The target is an RNA-binding protein from Candidatus Falkowbacteria, and the sequence shown may be one domain of it: MFYDLKSLLHKNIAQAGIKKQVDAVNIVALFNSLAPRVLGERLARETQALFVRDGILTIQCTSSVVMQEVCYRERAVLNALHKAVGGKAVKKMRYTT
The binder is an 87-residue minibinder, and this is the starting design: SKRKIKRLIKKFKKELKKMGVTKEEEDILTTIATNALTGIAAVSKEELKREIAENALEAIEAVAEDEGLDKKELKKMLREAIKELLS

Backbone model:
Amino acid sequence: MFYDLKSLLHKNIAQAGIKKQVDAVNIVALFNSLAPRVLGERLARETQALFVRDGILTIQCTSSVVMQEVCYRERAVLNALHKAVGGKAVKKMRYTT
Amino acid sequence: SKRKIKRLIKKFKKELKKMGVTKEEEDILTTIATNALTGIAAVSKEELKREIAENALEAIEAVAEDEGLDKKELKKMLREAIKELLS
Repeated sequence: MFYDLKSLLHKNIAQAGIKKQVDAVNIVALFNSLAPRVLGERLARETQALFVRDGILTIQCTSSVVMQEVCYRERAVLNALHKAVGGKAVKKMRYTT
Repeated sequence: SKRKIKRLIKKFKKELKKMGVTKEEEDILTTIATNALTGIAAVSKEELKREIAENALEAIEAVAEDEGLDKKELKKMLREAIKELLS
């Protein structure tokens, strides 16, 4: 049994939780900073990223009309987020009022 | 309110310093708490408030487990901040 290899893998896994949470909070902050450019100023002011959970970014919207408008632009938002983060930490978005 | 959230976060950070957390640990834990309080204040649906709280508690627990911190104390601190926000 290779304790050295198992130890190295365990160390990397042990820090994966904090890195995942750092990525999650950075994605929330990134949404707020990029939303004016990707969604325009009005939609940006009418939306707020709440959290990332299980690869899903939850967005609070002021109305169902705003939800529909942001939903139409989901791909653009995800592309901008992935470009800024350098990975695919967010797979899709969920909308709520 | 925004002032209430700032006060709650200042108190939360003070408790973290008493625990002797590192600067990096303080930053991530404070950010998780700030996002949770801000989100809870921004939404009206009680189910969504609970979901935001649950996500933040899970996030704090994950950080505590990775860093060898007292997860029960950290979760208690966040629950108290949320309770005071909603009072």

The site has two halves. One is a helical surface on the target running from A14 through I18, Q21, V22 and V25 to A29, mostly greasy with a few polar side chains. The other is a strand surface with L50, F51, R53, Q60, R94 and T96. In the starting design, the binder's helix 2 lays I28 and T31 against the helical half. Its helix 3 crosses both halves, with L48, E51, I52, N55 and E58 over the strands and A59, V63, D66 and E67 over the helices. V43 and K45, in the loop between, reach L50, Q60 and T97. All structures and binding outcomes here are computed; none has been measured. Each candidate below is made from the running best at that point.

Q: Would A62G strengthen how the binder grips the target?
A: No, the grip is predicted to weaken greatly, and the starting design stays the running best. A62 sits on helix 3 and only brushes the target's Q21. The model of the G62 version is too uncertain to read contacts from. Glycine has no side chain and loosens helices, so a less stable helix 3 is a plausible reason.

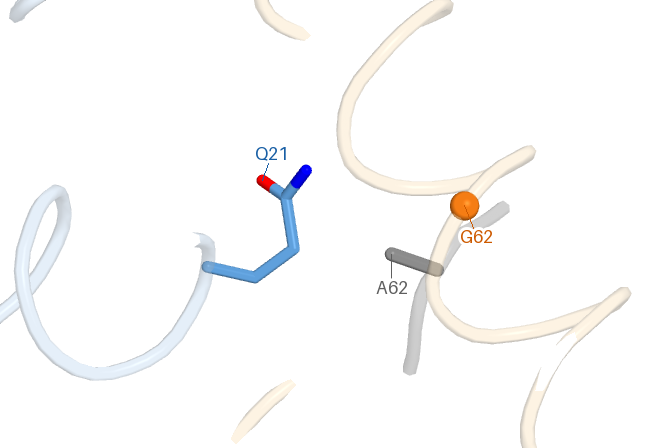
Close-up of A62G near the target's Q21, with the old side chain gray, the new one orange and the target's residues blue. These views use one predicted model apiece and draw its polar contacts as dashes; the text follows the consensus of the predictions, so the two can differ.

Q: When you have a moment, I would like to know how the variant with G39A and A53E compares with the running best in its affinity for the target.
A: It is predicted to fall short, so the running best stands. G39, on helix 2, lightly touches the target's Q48 and L50, and A39 rests more firmly on L50. A53, on helix 3, has no lasting contact with the target, either as alanine or as E53. The extra contact at 39 does not pay off here, and the contacts do not say why.

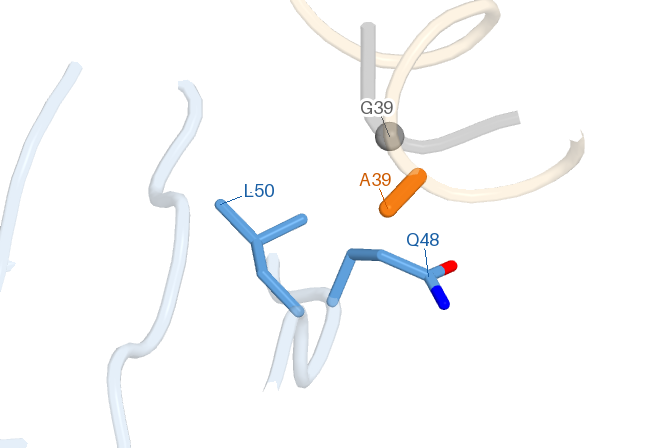
Close-up of G39A beside the target's Q48 and L50.

Q: What consequence do E51L and A62S, made together, have for the binding of the binder to the target?
A: Binding is predicted to become much weaker, and the running best is kept. Both positions are on helix 3. E51 lies against the target's F51 and forms a salt bridge with its R94, while A62 grazes Q21. The new model is not reliable enough to show what replaces these contacts. Leucine carries no charge and cannot pair with R94, which probably hurts, though A62S may contribute too.

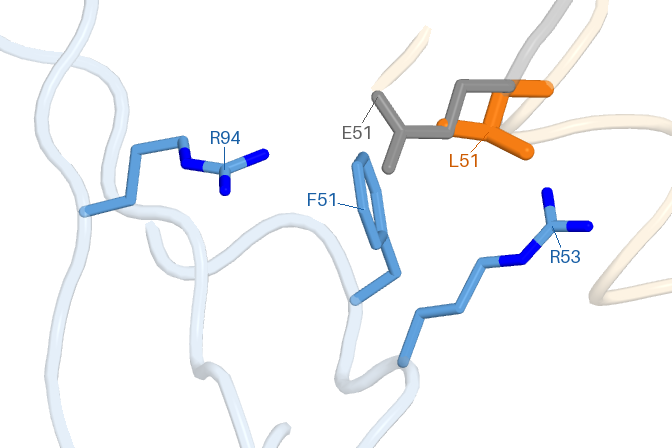
Close-up of E51L by the target's F51, R53 and R94.

Q: Is the pair A42L and V63S an upgrade over the running best for binding?
A: No, it is predicted to be a large downgrade and is not carried forward. A42, near the end of helix 2, skims the target's Q48 and Q60, and L42 settles against Q48. V63, on helix 3, covers I18 and Q21, and S63 loses both. The binder also shifts, and I28 and T31 lose their hold on V25. Small, polar serine is likely a poor replacement for valine beside I18, but the two substitutions are not separated.

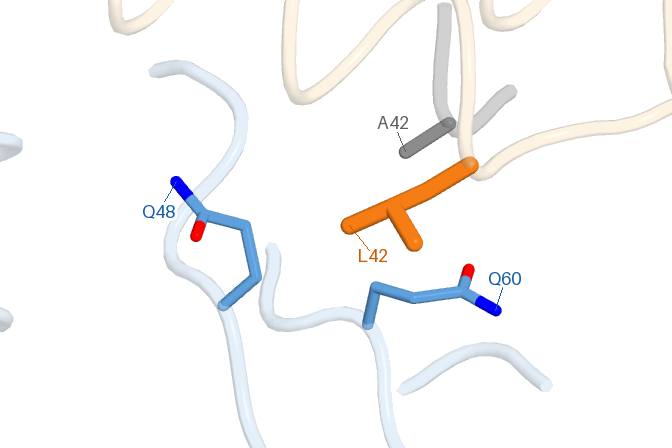
Close-up of A42L with the target's Q48 and Q60.

Q: Would I32L combined with E51D strengthen how the binder grips the target?
A: No, the prediction is a much weaker grip, and the running best does not change. I32, on helix 2, lightly touches the target's V25, and E51 holds F51 and R94. No trustworthy placement comes out of the modelling, so the contacts cannot explain the loss. Aspartate keeps the negative charge but is shorter than glutamate, so it may reach R94 less well.

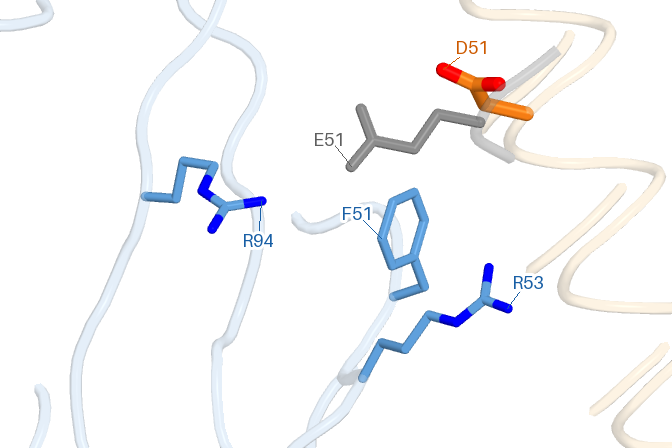
Close-up of E51D by the target's F51, R53 and R94.

Q: How does the E54Q variant compare with the running best in its affinity for the target?
A: It is predicted to fall short, and the running best remains. E54, on helix 3, only grazes the target's R53, and Q54 has no steady contact. The binder shifts as well: K45 loses its hydrogen bond to T97, while I32 gains V25. This is a single substitution, so the loss belongs to it. Removing a negative charge near an arginine is a reasonable explanation.

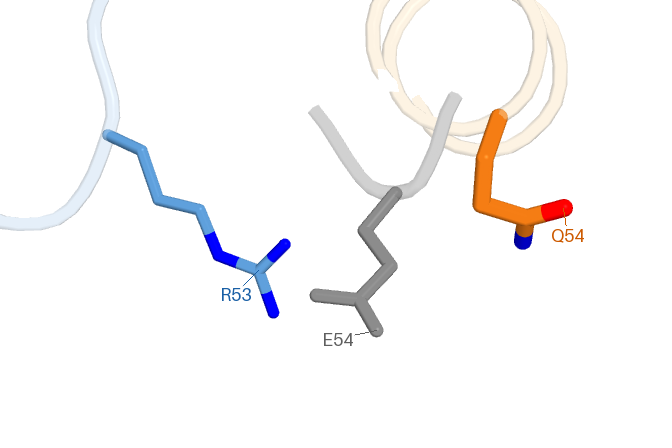
Close-up of E54Q near the target's R53.

Q: What consequence do I28R and E67D have for the binding of the binder to the target?
A: Binding is predicted to become much weaker, so neither substitution is kept. I28, on helix 2, is buried against the target's Q21, V22 and V25, and E67, on helix 3, lies against I18. The new pose is too uncertain to interpret. A charged arginine is an unlikely fit for a place lined by two valines, though E67D is not ruled out as a contributor.

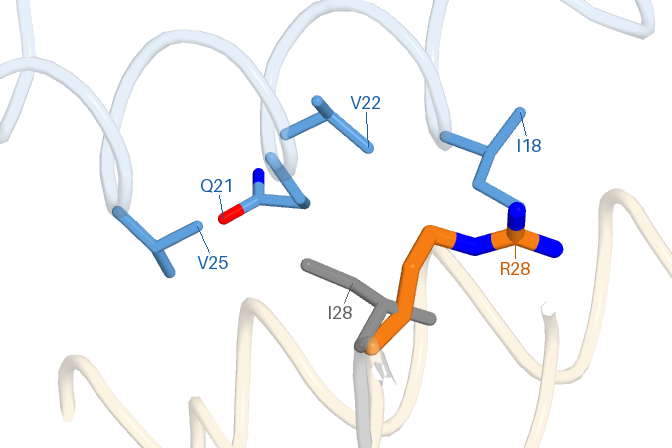
Close-up of I28R, laid onto the earlier design's pose, by the target's I18, Q21, V22 and V25.

Q: Is T38S with E54Y an upgrade over the running best for binding?
A: No, it is predicted to be a large downgrade, and the running best holds. T38, on helix 2, grazes the target's Q48, and S38 does the same. On helix 3, E54 gives up its light touch on R53, and Y54 finds no steady contact. The nearby salt bridge from E58 to R53 also disappears. Tyrosine is bulky and uncharged, so it may disturb this charged patch.

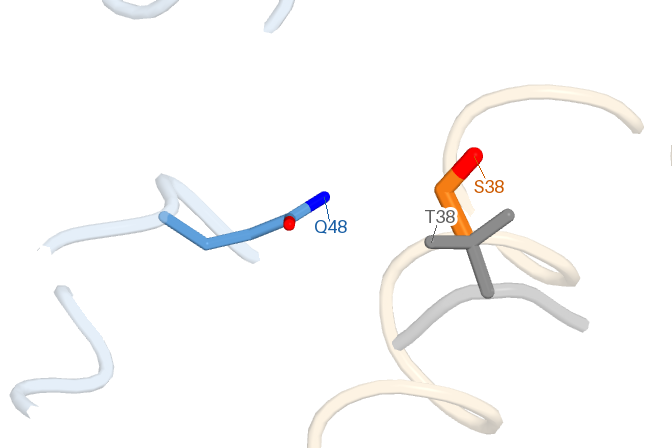
Close-up of T38S beside the target's Q48.

Q: Would N35Q and D66A together strengthen how the binder grips the target?
A: Yes, the grip is predicted to strengthen, and this candidate becomes the running best. N35, on helix 2, barely reaches the target's V25 and V28. The longer Q35 lies against V28, and its side chain hydrogen-bonds to the backbone of V25. On helix 3, D66 gives up its contacts with A14, Q15 and G17 and its backbone hydrogen bonds, and A66 rests on I18. Glutamine's extra length probably helps, but the pair shares the credit.

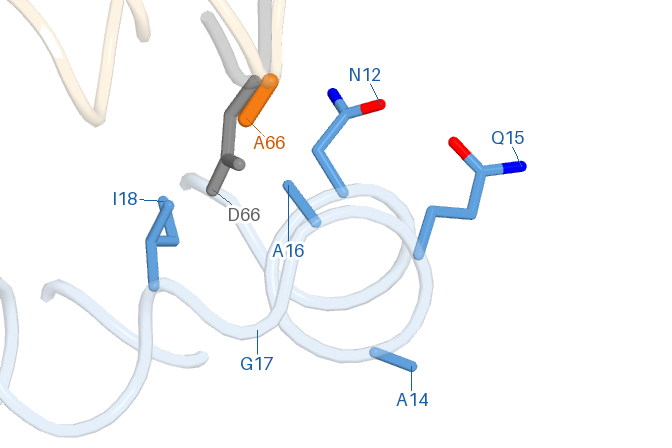
Close-up of D66A by the target's A14, Q15, G17 and I18.

Q: How does the variant with E51G and E67D compare with the running best in its affinity for the target?
A: It is predicted to fall short, and the running best with Q35 and A66 stays. G51 keeps only a faint touch on the target's F51 and loses the salt bridge with R94. D67 brushes L9 and I13 where E67 brushed N12. The binder shifts, and E47 and E54 form new salt bridges with R94 and R53, yet these do not make up the loss. Glycine has no side chain to cover F51 or pair with R94, a likely part of the cost.

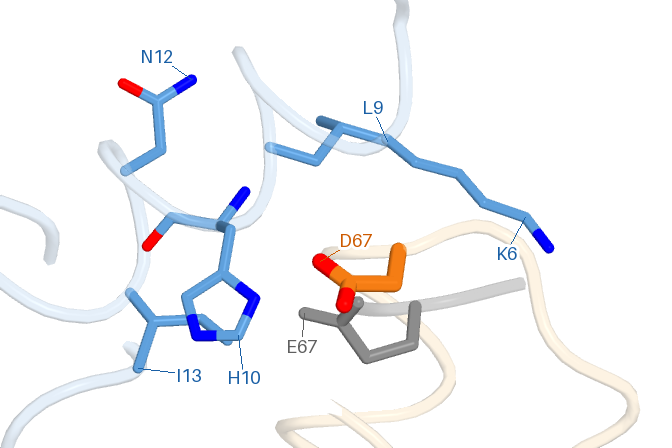
Close-up of E67D near the target's L9, N12 and I13.

Q: What consequence do T31V and E51S have for the binding of the binder to the target?
A: Binding is predicted to become much weaker, and the running best is unchanged. T31, on helix 2, rests on the target's V25, whereas V31 turns up against L5. S51 still covers F51 but has no salt bridge with R94. The lost charge is a likely factor, with T31V possibly adding to it.

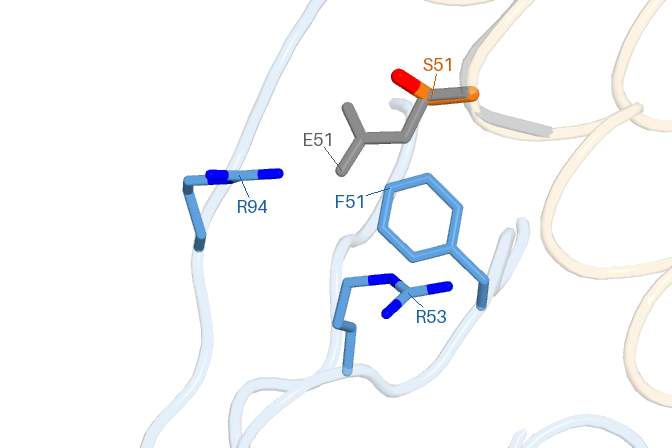
Close-up of E51S by the target's F51, R53 and R94.

Q: Is A62G with A66F an upgrade over the running best for binding?
A: No, a large downgrade is predicted, and both substitutions are dropped. In the running best A62 lies against the target's Q21, and G62 loses that contact. A66 rests on I18, and the larger F66 covers both Q15 and I18. More contact at 66 does not rescue the candidate. Glycine's missing side chain and its loosening of the helix may be to blame, as neither is offset by the phenylalanine.

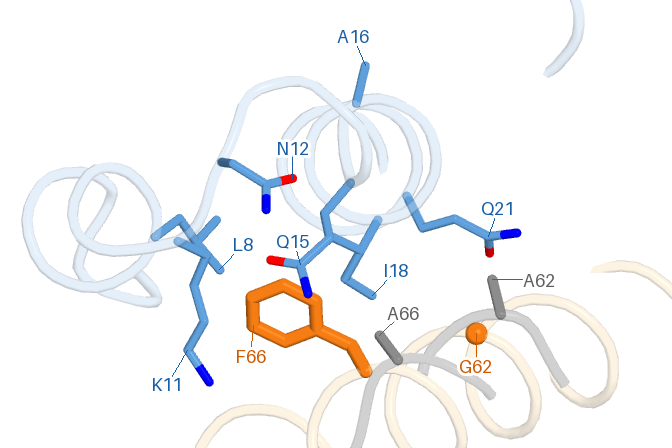
Close-up of A62G and A66F by the target's Q15, I18 and Q21.

Q: Would E58Q strengthen how the binder grips the target?
A: No, the grip is predicted to weaken, and E58 stays in the running best. E58, on helix 3, forms a salt bridge with the target's R53, and Q58 only grazes it. Glutamine is about the same size but uncharged, so the lost charge is the likely reason. New contacts from I28 to V22 and from V63 to I18 do not compensate.

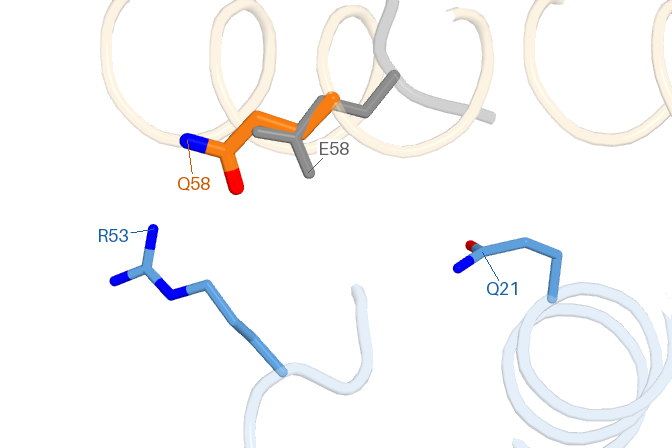
Close-up of E58Q by the target's R53 and Q21.

Q: How does the variant with Q35N and G39A compare with the running best in its affinity for the target?
A: It is predicted to fall far short, so the running best keeps Q35 and G39. Q35 holds the backbone of the target's V25 and lies against V28, while G39 lightly touches Q48 and L50. The new model is too uncertain to show what becomes of them. Asparagine is shorter and may not reach as well, but G39A could share the blame.

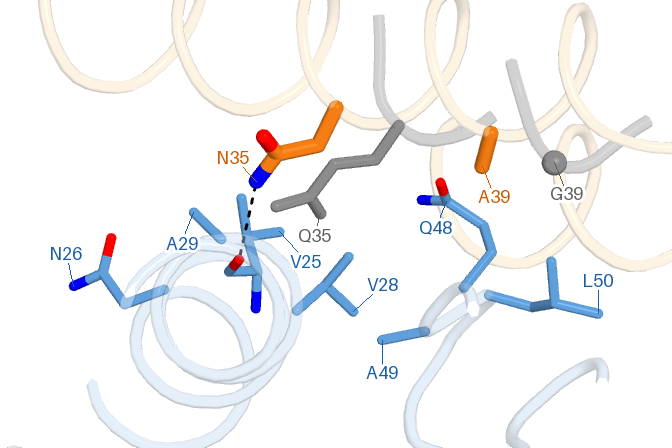
Close-up of Q35N and G39A by the target's V25, V28, Q48 and L50.

Q: What consequence does I28L have for the binding of the binder to the target?
A: Binding is predicted to become stronger, and L28 enters the running best. I28 lies against the target's L5, L9 and V25, and L28 covers Y3, I18, V22 and V25 instead. Both side chains are greasy and equal in size, so the gain probably comes from leucine's different shape. As a lone substitution, it earns the credit.

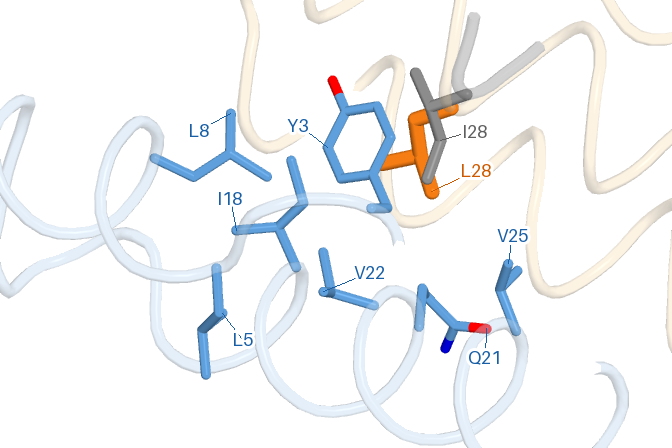
Close-up of I28L among the target's Y3, I18, V22 and V25.

Q: Is A59L with E67R an upgrade over the running best for binding?
A: Yes, it is predicted to be an upgrade, and both substitutions are carried forward. A59, on helix 3, barely meets the target's Q21, while L59 rests firmly on it. E67 gives up a salt bridge with K11 and its contact with I18, and R67 only grazes A14, Q15 and I18. Leucine's larger surface is the likelier source of the gain, though the pair is not separated.

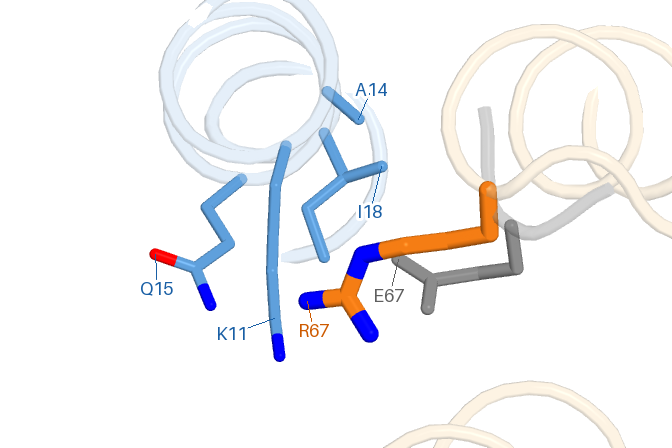
Close-up of E67R by the target's K11, A14, Q15 and I18.

Q: Would Q35E strengthen how the binder grips the target?
A: No, the grip is predicted to weaken, and Q35 stays. E35 loses the hydrogen bond to the backbone of the target's V25. It lies against V28 and A29 and hydrogen-bonds to N32. The two side chains are nearly the same size, so the added negative charge, in a mostly greasy stretch, is the likely problem.

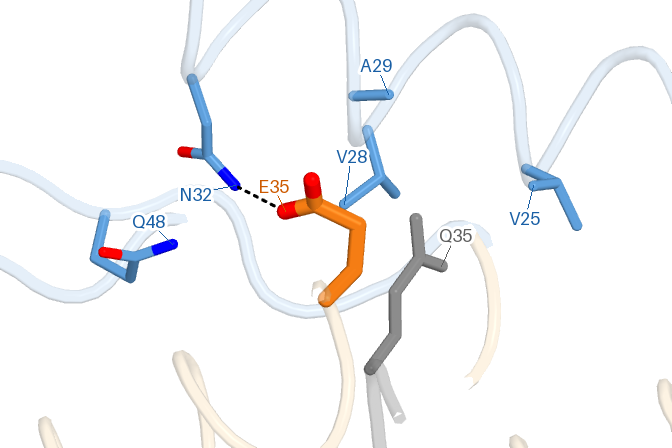
Close-up of Q35E by the target's V25, V28, A29 and N32.

Q: How does the variant with A42H and E58D compare with the running best in its affinity for the target?
A: It is predicted to match closely, so the running best is left as it was. H42 rests on the target's Q48 and Q60 and hydrogen-bonds to Q60, where A42 only skims both. D58 keeps the salt bridge with R53, as its negative charge allows. Why the added contacts bring no gain is not clear from the model.

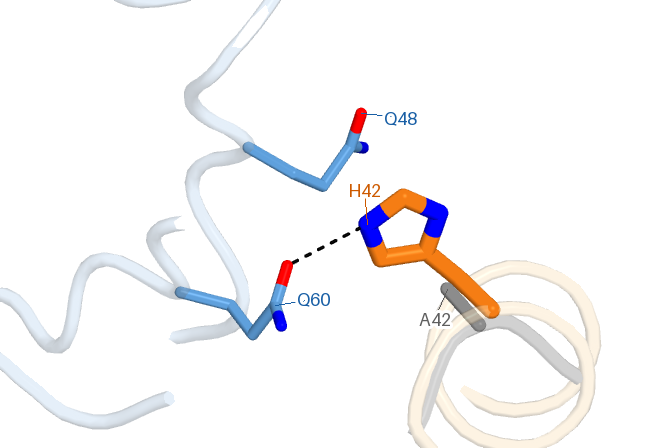
Close-up of A42H with the target's Q48 and Q60.

The overall best is therefore the candidate that brought in A59L and E67R. It differs from the starting design by I28L, N35Q, A59L, D66A and E67R, and is predicted to bind far better: SKRKIKRLIKKFKKELKKMGVTKEEEDLLTTIATQALTGIAAVSKEELKREIAENALELIEAVAEARGLDKKELKKMLREAIKELLS

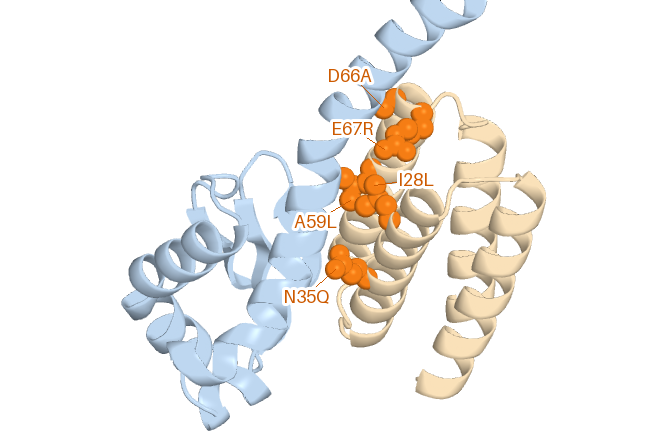
The whole final complex, with the target pale blue, the binder pale orange and the changed side chains as orange spheres.

What does this target want from a binder? On its helical half, the predictions favor greasy side chains from helix 2. Leucine at 28 beats isoleucine, and arginine there appears in a candidate that does much worse. Position 35 favors glutamine, long enough to hold the backbone of V25 and uncharged; glutamate is worse, and asparagine does worse in company with G39A.

On the strand half, the predictions favor negative charge facing the arginines. E58 pairs with R53: glutamine weakens binding, while aspartate keeps the salt bridge in a candidate that breaks even. E51 covers F51 and pairs with R94, and leucine, aspartate, glycine and serine all appear in losing candidates, though always alongside another substitution. E54 is also best left alone.

Along helix 3, leucine at 59 and alanine at 66 belong to winning pairs, so their separate worth is unproven. Alanine at 62 looks important, since glycine there is costly even alone. Valine at 63 is worth keeping, with serine tried only in a losing pair. Avoid G39A, which loses in both of its pairings, and do not count on extra contact alone: at 39, 42 and 66, larger side chains touch more of the target without a predicted gain.